# An antibody Fv against a phage transcriptional repressor

The target, a phage transcriptional repressor: MALYSETEKTNIAENIKLTRLSSGETLEQFAKRFGVSKAVVCNWEHKRNAPKLPTMLKIADLAGVSVIDLLNKKIEV

The starting Fv: VH: EVQLVQSGAEVKKPGSSVKVSCKASGGTLRKYYISWVRQAPGQGLEWMGAIIRILDFTNYAQKFQGRVTITADESTSTAYMELSSLRSEDTAVYYCARNTGTSPYFAYWGQGTLVTVSS VL: NFMLTQPHSVSESPGKTVTISCTRSSGKIRGKFLQWYQQRPGSAPTTVIYEGSKRPSGVPDRFSGSIDSSSNSASLTISGLKTEDEADYYCQSSDTLKLVTVFGGGTKLTVL

Predicted starting complex, target first:
């Protein structure tokens, strides 16, 4: 896993939650997109860990932003 | 304002390698796409590859896979592109380019480095 | 992989309007990942349009960009042409899942 700053971890967690909520999806529905459990998505949204690069790319694609945006700013979905 | 300053022009023989540097003034490389783009005389822009240090990720255009190596040194804010097994067709101006932290476009371009490959 | 196809050259008179097309060969064109660059001889490229239609600070509003989903293409439109607009223009996009960048072949704009 890449070493993210506290600011980057916060951006990732908040941007994942924004992406899921803008799609109108539960943790379980969102998790199915990536083949993970809802607990894994919950952990992402609470800054306990971050998705691996392939999943980060899929989340960015879903949100219509670059993967770098997930780390560097609050996205607009 | 970020500036990307590249190393000077080089003249190389076929079969050798070249390593071009790209130093970012006033900024870090960590959280940005750093791409290398070349342009042969009278030709268009050709993407060679990119590095993103924060993601521990490097990717190369298929055409250059196996001949190009892109690296970055965060302590000096410098990216490098090394192209091996040079041919006359590799004669080109080589640019480094960086996105903004908030948009996917290449906002900053180095001045270009002419690499001439001649026998 | 996909390709971005541009006309080789376009020309028009000062004061008129020109449009440069950029057609994506496969996969849907997305404005969010579509840029236009201007390159004058001997200089590095500069951005004139990003994210399909947005202008960086300092780019005049006579430069505009649009997306046509039905033809899977982007357009750069330059109105009120000036002789200083004579340059090469490149569209650029990316494959966001592979982090691959693609440039169009470039269009030489002549103003006369």
């Amino acid at each position: 896993m890449a070493l993210y700053s506290e600011t980057e971890k916060t951006n990732i967690a908040e941007n994942i939650k924004l992406t899921r909520l803008s799609s109108g999806e539960t943790l379980e529905q969102f998790a199915k997109r990536f083949g993970v459990s809802k607990a894994v998505v919950c952990n992402w949204e609470h800054k306990r860990n971050a998705p691996k690069l392939p999943t980060m790319l899929k989340i960015a694609d879903l949100a219509g932003v670059s993967v770098i945006d997930l780390l560097n700013k609050k996205i607009e979905v | 304002e970020v500036q990307l300053v590249q190393s000077g022009a080089e003249v190389k023989k076929p079969g050798s390698s070249v390593k071009v540097s790209c130093k970012a003034s006033g900024g870090t490389l960590r959280k940005y796409y750093i791409s290398w783009v070349r342009q042969a005389p009278g030709q268009g822009l050709e993407w060679m590859g990119a590095i993103i240090r924060i993601l521990d990720f490097t990717n190369y255009a298929q055409k250059f896979q196996g001949r190009v190596t892109i690296t970055a040194d965060e302590s000096t804010s410098t990216a490098y592109m090394e192209l091996s097994s040079l041919r006359s067709e590799d004669t080109a101006v080589y640019y480094c380019a960086r996105n903004t932290g908030t948009s996917p476009y290449f906002a900053y371009w180095g001045q270009g480095t002419l690499v001439t490959v001649s026998s | 992989n996909f390709m971005l196809t541009q006309p080789h050259s376009v020309s028009e008179s000062p004061g008129k309007t020109v449009t440069i097309s950029c057609t994506r060969s496969s996969g849907k064109i997305r404005g969010k990942f579509l840029q236009w660059y201007q390159q004058r001889p001997g200089s590095a490229p500069t951005t004139v349009i990003y994210e399909g239609s947005k202008r960086p600070s300092g780019v005049p509003d006579r430069f505009s960009g649009s997306i046509d989903s039905s033809s899977n293409s982007a357009s750069l439109t330059i109105s009120g042409l000036k002789t200083e607009d004579e340059a090469d223009y490149y569209c650029q996009s990316s494959d966001t899942l592979k982090l691959v960048t693609v440039f169009g072949g470039g269009t030489k704009l002549t103003v006369l």

Binder residues carry HC (heavy chain) or LC (light chain), and unprefixed residues belong to the target. Numbering is sequential along each chain, not by an antibody scheme.

The site has a hydrophobic patch formed by L53, L57, V67, I68 and L71. Around it lie an N-terminal stretch with L3, Y4 and E8, the polar pair N72 and K73, and the acidic D61. All structures and outcomes here come from a computer model, not from measurement. Each trial modifies the template, the best design so far.

## The hydrophobic patch and its rim

Trial 1 combines HC I52N, HC F57L, LC T96S and LC L99I. The original residues respectively contact I68, contact L53, hydrogen-bond to D61, and rest against L57 and V67. Predicted affinity is much lower. No reliable pose emerges, so contacts cannot explain the loss, though a polar amide may suit I68 poorly.

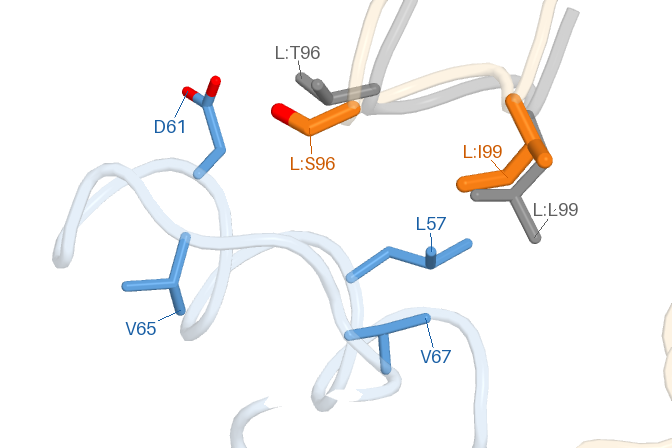
LC T96S and LC L99I near L57, D61 and V67, with old side chains gray, new ones orange and target residues blue. Dashes in these pictures mark polar contacts in a single prediction; a bond that most other predictions lack is treated as absent in the text.

Trial 2 makes HC Y33A and HC F57A, removing one ring that grazes I68 and another that lies against L53. The prediction is essentially unchanged, and the template stays. The alanines keep both contacts, suggesting that neither ring contributes much.

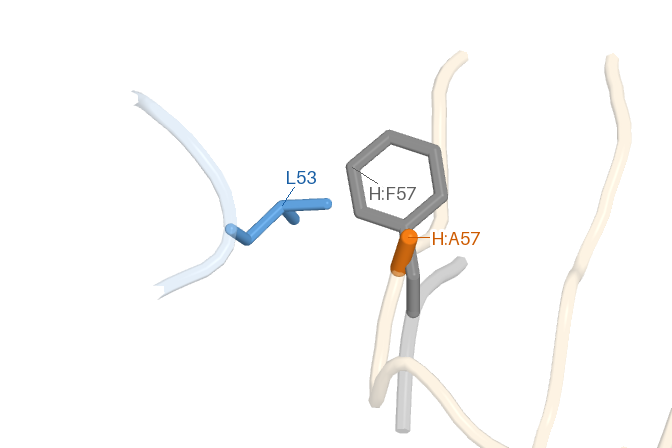
HC F57A beside target L53.

Trial 3 brings HC Y33T, HC I54P, HC G101M and HC T102F. HC I54 contacts Y4, E8 and L71, and HC T102 meets K73 with packing and a backbone hydrogen bond. The other two only brush the target. The variant underperforms in silico. Proline retains only L71, methionine reaches N72, and both the K73 hydrogen bond and the salt bridge from HC R30 to E8 disappear. These polar losses plausibly outweigh the new packing.

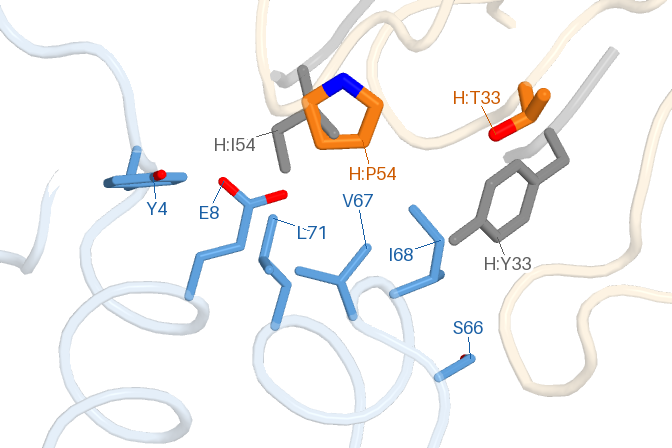
HC I54P and HC Y33T with target Y4, E8, I68 and L71.

Trial 4 tests HC P104T, where proline skims S66. Predicted affinity holds level, and the replacement is not kept. Threonine sits more fully against S66, apparently to little effect.

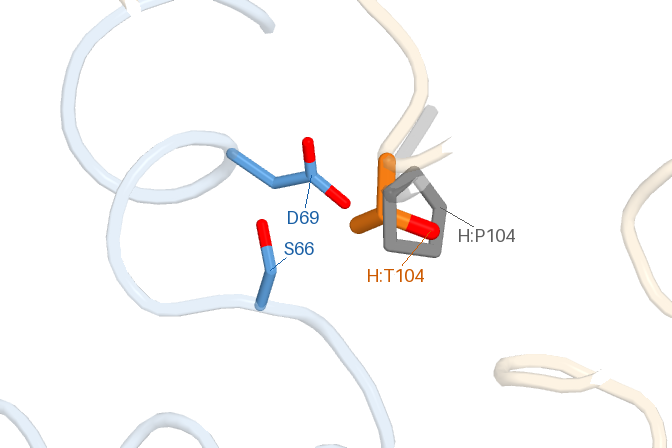
HC P104T near target S66 and D69.

Trial 5 joins HC I52R, HC I54Y, HC L55I and HC S103A. The first three positions, in CDR-H2, together cover Y4, E8, L53, V67, I68 and L71, while the serine grazes D69. This design is predicted to bind far more weakly. It has no dependable pose to inspect, but added charge and bulk may be hard to fit against the hydrophobic patch.

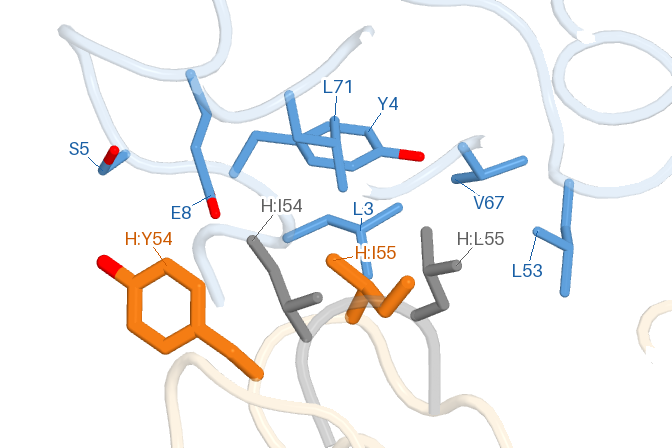
HC L55I and HC I54Y among target Y4, E8, L53, V67 and L71.

## The polar edges at E8, D61 and N72

Trial 6 makes HC R30T. The arginine forms a salt bridge with E8 and a hydrogen bond to the L3 backbone. The replacement is computed to be unfavorable. Threonine makes no lasting contact, probably because it lacks both the reach and the positive charge.

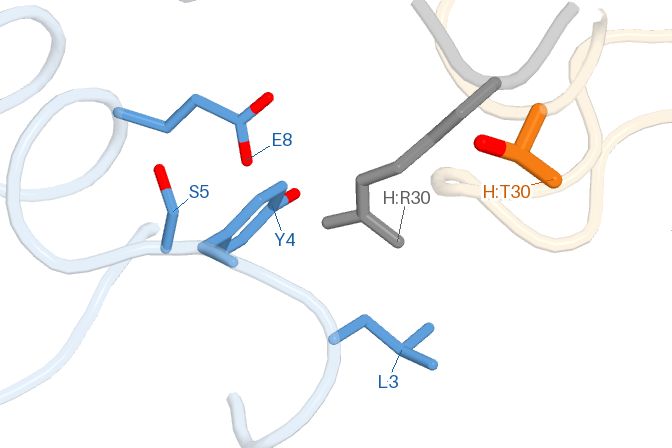
HC R30T with target L3 and E8.

Trial 7 combines HC L55I, HC T102S, LC R30S and LC L99M. In the template, HC L55 covers L53, V67 and L71, HC T102 holds K73, LC R30 pairs with D61, and LC L99 meets L57 and V67. The variant comes out far behind in the prediction. HC S102 and LC M99 preserve their contacts, but HC I55 keeps only L53, the D61 salt bridge is gone, and LC F33 leaves G64. Lost packing, lost charge pairing or both could be responsible.

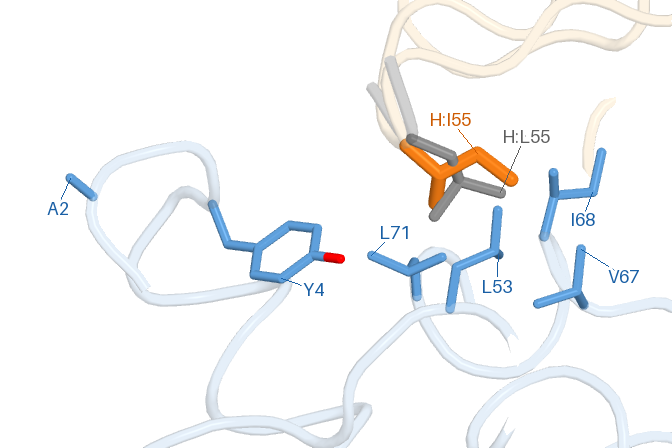
HC L55I with target L53, V67 and L71.

Trial 8 introduces HC G101S at a glycine lightly touching I68, D69 and N72. Predicted binding is about the same, so the template is retained. Serine only brushes N72, while HC P104 settles against S66, a contact that again seems to matter little.

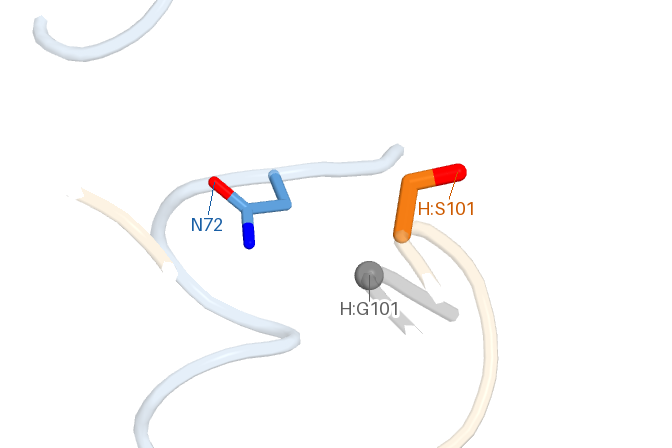
HC G101S beside target N72.

Trial 9 tests LC L97Y, where leucine lies against K58 and D61. Predicted affinity is lower. Tyrosine keeps both contacts and adds L57, but LC K32 now approaches K73. The larger ring may shift the pose enough to bring these positive charges together.

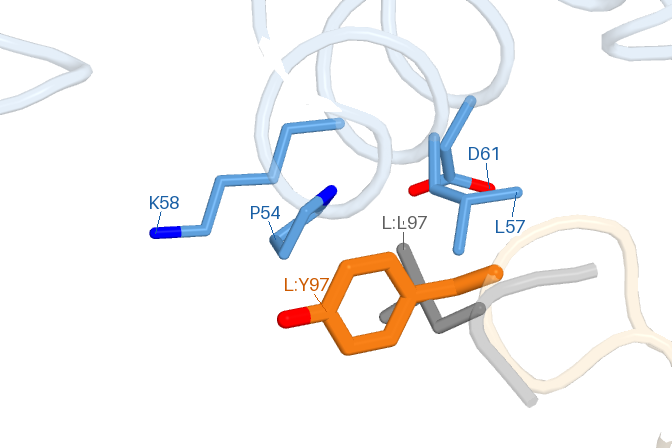
LC L97Y with target L57, K58 and D61.

Trial 10 pairs HC K31N with HC I54V. The lysine leans on N72 and bonds to it through its backbone, and the isoleucine touches Y4, E8 and L71. The pair outperforms in silico and becomes the template. Asparagine keeps the backbone bond and adds hydrogen bonds to E8 and N72, while valine contacts only L71. A short amide may suit this polar edge, although neither replacement is tested alone.

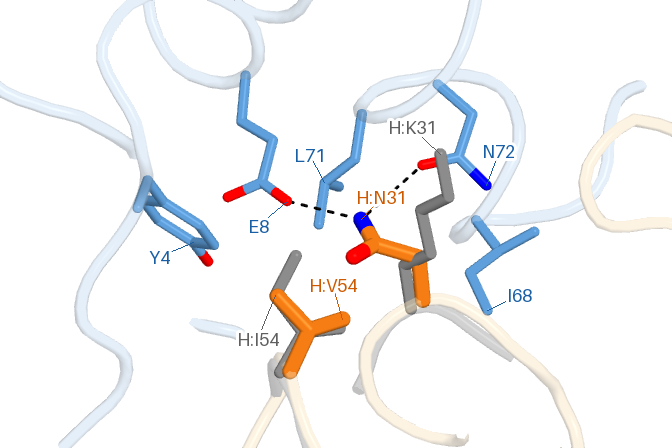
HC I54V and HC K31N with target Y4, E8, L71 and N72.

## Contacts around L53, the N-terminus and K58

Trial 11 applies HC F57A alone, at the ring touching L53. The computed result is neutral, and phenylalanine stays. Alanine still reaches L53. HC N31 loses its bond to E8 and LC L99 leaves V67, which suggests that both contacts are dispensable.

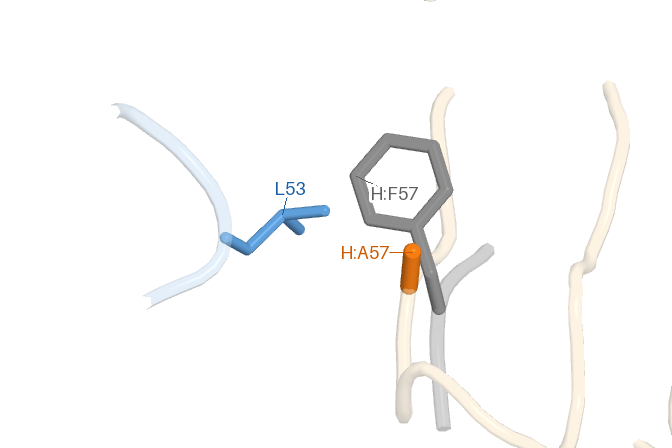
HC F57A next to target L53.

Trial 12 makes HC R30L and HC T102N, where arginine engages L3 and E8, and threonine engages K73. The design is predicted to bind more weakly. Leucine finds no stable partner, and asparagine keeps only the backbone bond. HC V54 also loses L71, and HC G101 loses a backbone bond to N72. Given trial 6, the missing arginine is a likely cause.

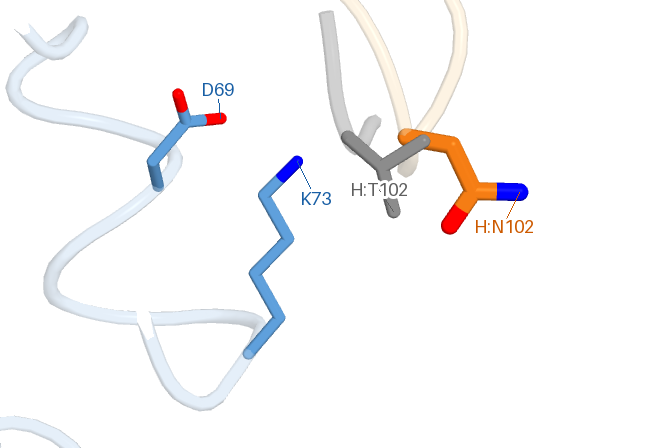
HC T102N near target D69 and K73.

Trial 13 combines HC R30D, HC V54K, LC L97Y and LC L99A. The outgoing HC residues contact L3, E8 and L71, and the LC leucines contact L57, K58, D61 and V67. The set is computed to be strongly unfavorable. Lysine takes over the bonds to L3 and E8 and touches Y4, but leaves L71. Aspartate makes no persistent contact, tyrosine adds L57, and alanine merely grazes it. Rebuilding the salt bridge from another position apparently cannot offset the other changes.

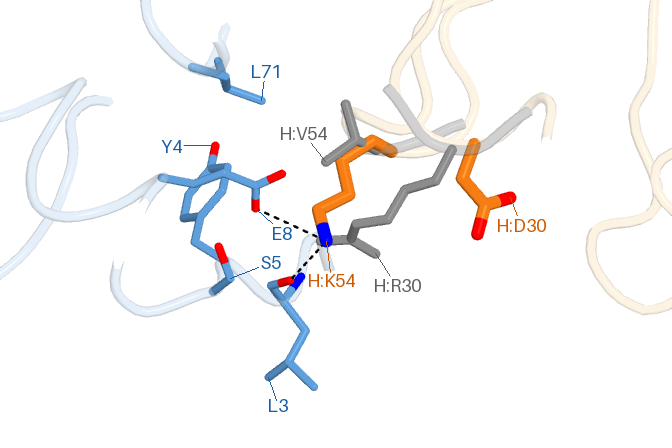
HC V54K and HC R30D with target L3, Y4, E8 and L71.

Trial 14 places LC L97T at the leucine against K58 and D61. It comes out behind in the prediction. Threonine retains only D61, and HC N31 loses its bond to E8. Since tyrosine also underperforms in silico, this position seems to prefer a medium-sized aliphatic side chain.

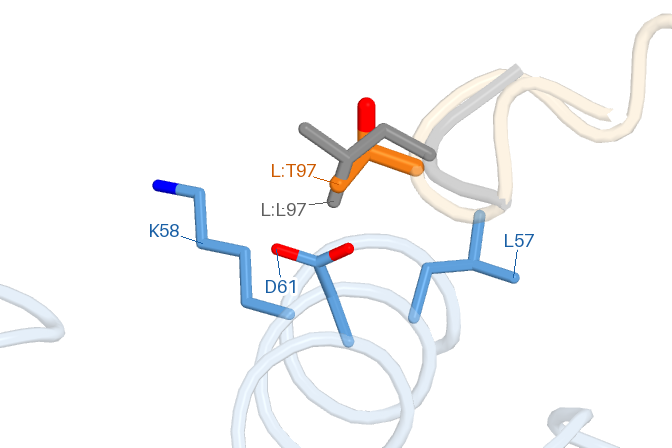
LC L97T with target L57, K58 and D61.

## CDR-H3 and the stretch from D69 to K73

Trial 15 makes HC S103G, where serine lightly touches D69. Predicted affinity is higher, and the replacement is carried forward. The glycine backbone hydrogen-bonds to D69, while HC T102 gives up its bond to K73. Glycine's wider range of backbone angles may let the loop fit more comfortably.

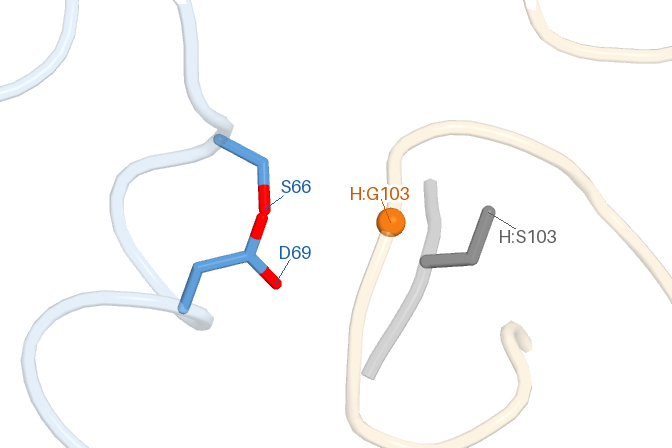
HC S103G near target S66 and D69.

Trial 16 tries HC F57A on this template, whose phenylalanine still rests on L53. The prediction hardly moves, and the template stands. Alanine keeps L53 while LC L99 loses V67, again implying that the ring is optional.

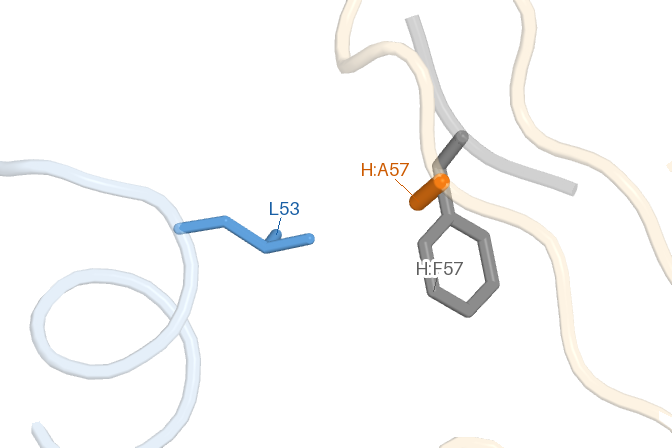
HC F57A and target L53.

Trial 17 combines HC L29I, HC Y33E, HC G101S and LC L99D. The first two positions have no regular target contact, the glycine backbone bonds to N72, and LC L99 covers L57 and V67. The variant is predicted to bind more tightly and becomes the template.

HC S101 hydrogen-bonds to N72 and, through its backbone, to K73. HC I29 still makes no contact, HC E33 skims I68, and LC D99 skims L57. Elsewhere, HC N99 gains packing with I68 and LC T96 with D61, while HC N31 loses E8, HC T102 loses K73 and HC G103 loses its D69 bond. The serine's bonds may help, but that replacement alone is neutral on the earlier template of trial 8, so the credit belongs to the combination.

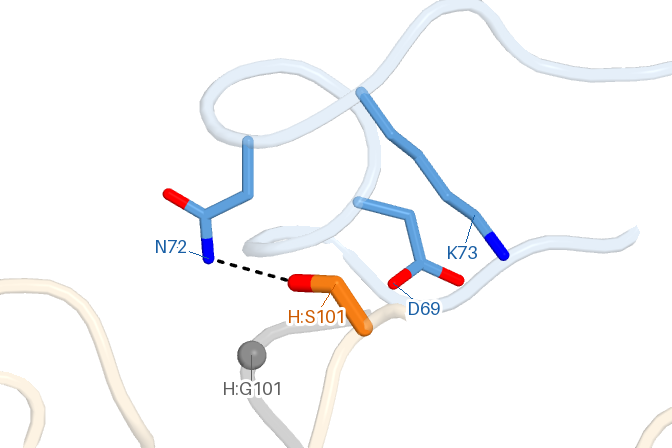
HC G101S with target D69, N72 and K73, the old binder overlaid on the new pose.

## The whole interface

The best design overall is that of trial 17: VH: EVQLVQSGAEVKKPGSSVKVSCKASGGTIRNYEISWVRQAPGQGLEWMGAIIRVLDFTNYAQKFQGRVTITADESTSTAYMELSSLRSEDTAVYYCARNTSTGPYFAYWGQGTLVTVSS VL: NFMLTQPHSVSESPGKTVTISCTRSSGKIRGKFLQWYQQRPGSAPTTVIYEGSKRPSGVPDRFSGSIDSSSNSASLTISGLKTEDEADYYCQSSDTLKDVTVFGGGTKLTVL

It carries HC L29I, HC K31N, HC Y33E, HC I54V, HC G101S, HC S103G and LC L99D. Its predicted affinity is much higher than that of the starting Fv, and its interface is modelled with confidence.

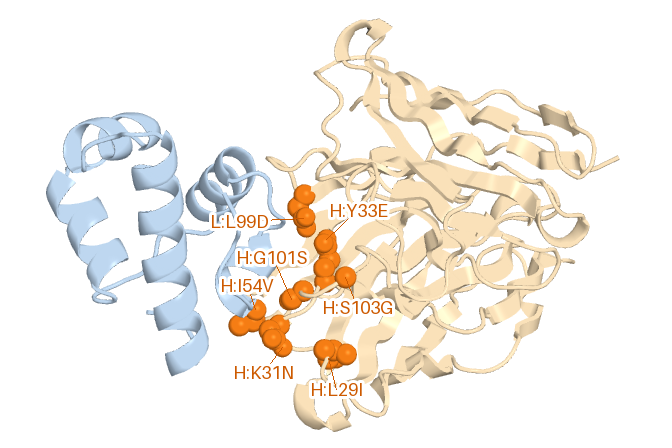
The final complex, with the target pale blue, the binder pale orange and side chains that differ from the start as orange spheres.

The predictions favor an aliphatic center with well-placed polar partners around it. HC I52, HC V54 and HC L55 cover Y4, L53, V67, I68 and L71. Long, positive side chains meet the acids, HC R30 at E8 and LC R30 at D61, though only the former is tested alone. Small hydrogen-bonding residues, HC N31 and HC S101, serve N72 and K73, with flexible HC G103 nearby. LC L97 fits against K58 and D61, LC T96 offers D61 a hydroxyl, and LC F33 covers G64 and V65.

The predictions discourage removing HC R30 or exchanging LC L97 for a large ring or a small polar group. They also caution against polar residues at HC 52, proline or large residues at HC 54, and isoleucine at HC 55, although that evidence comes only from combined replacements. The modelled interface does not require aromatic rings at HC 33 and HC 57, or a hydrophobic side chain at LC 99.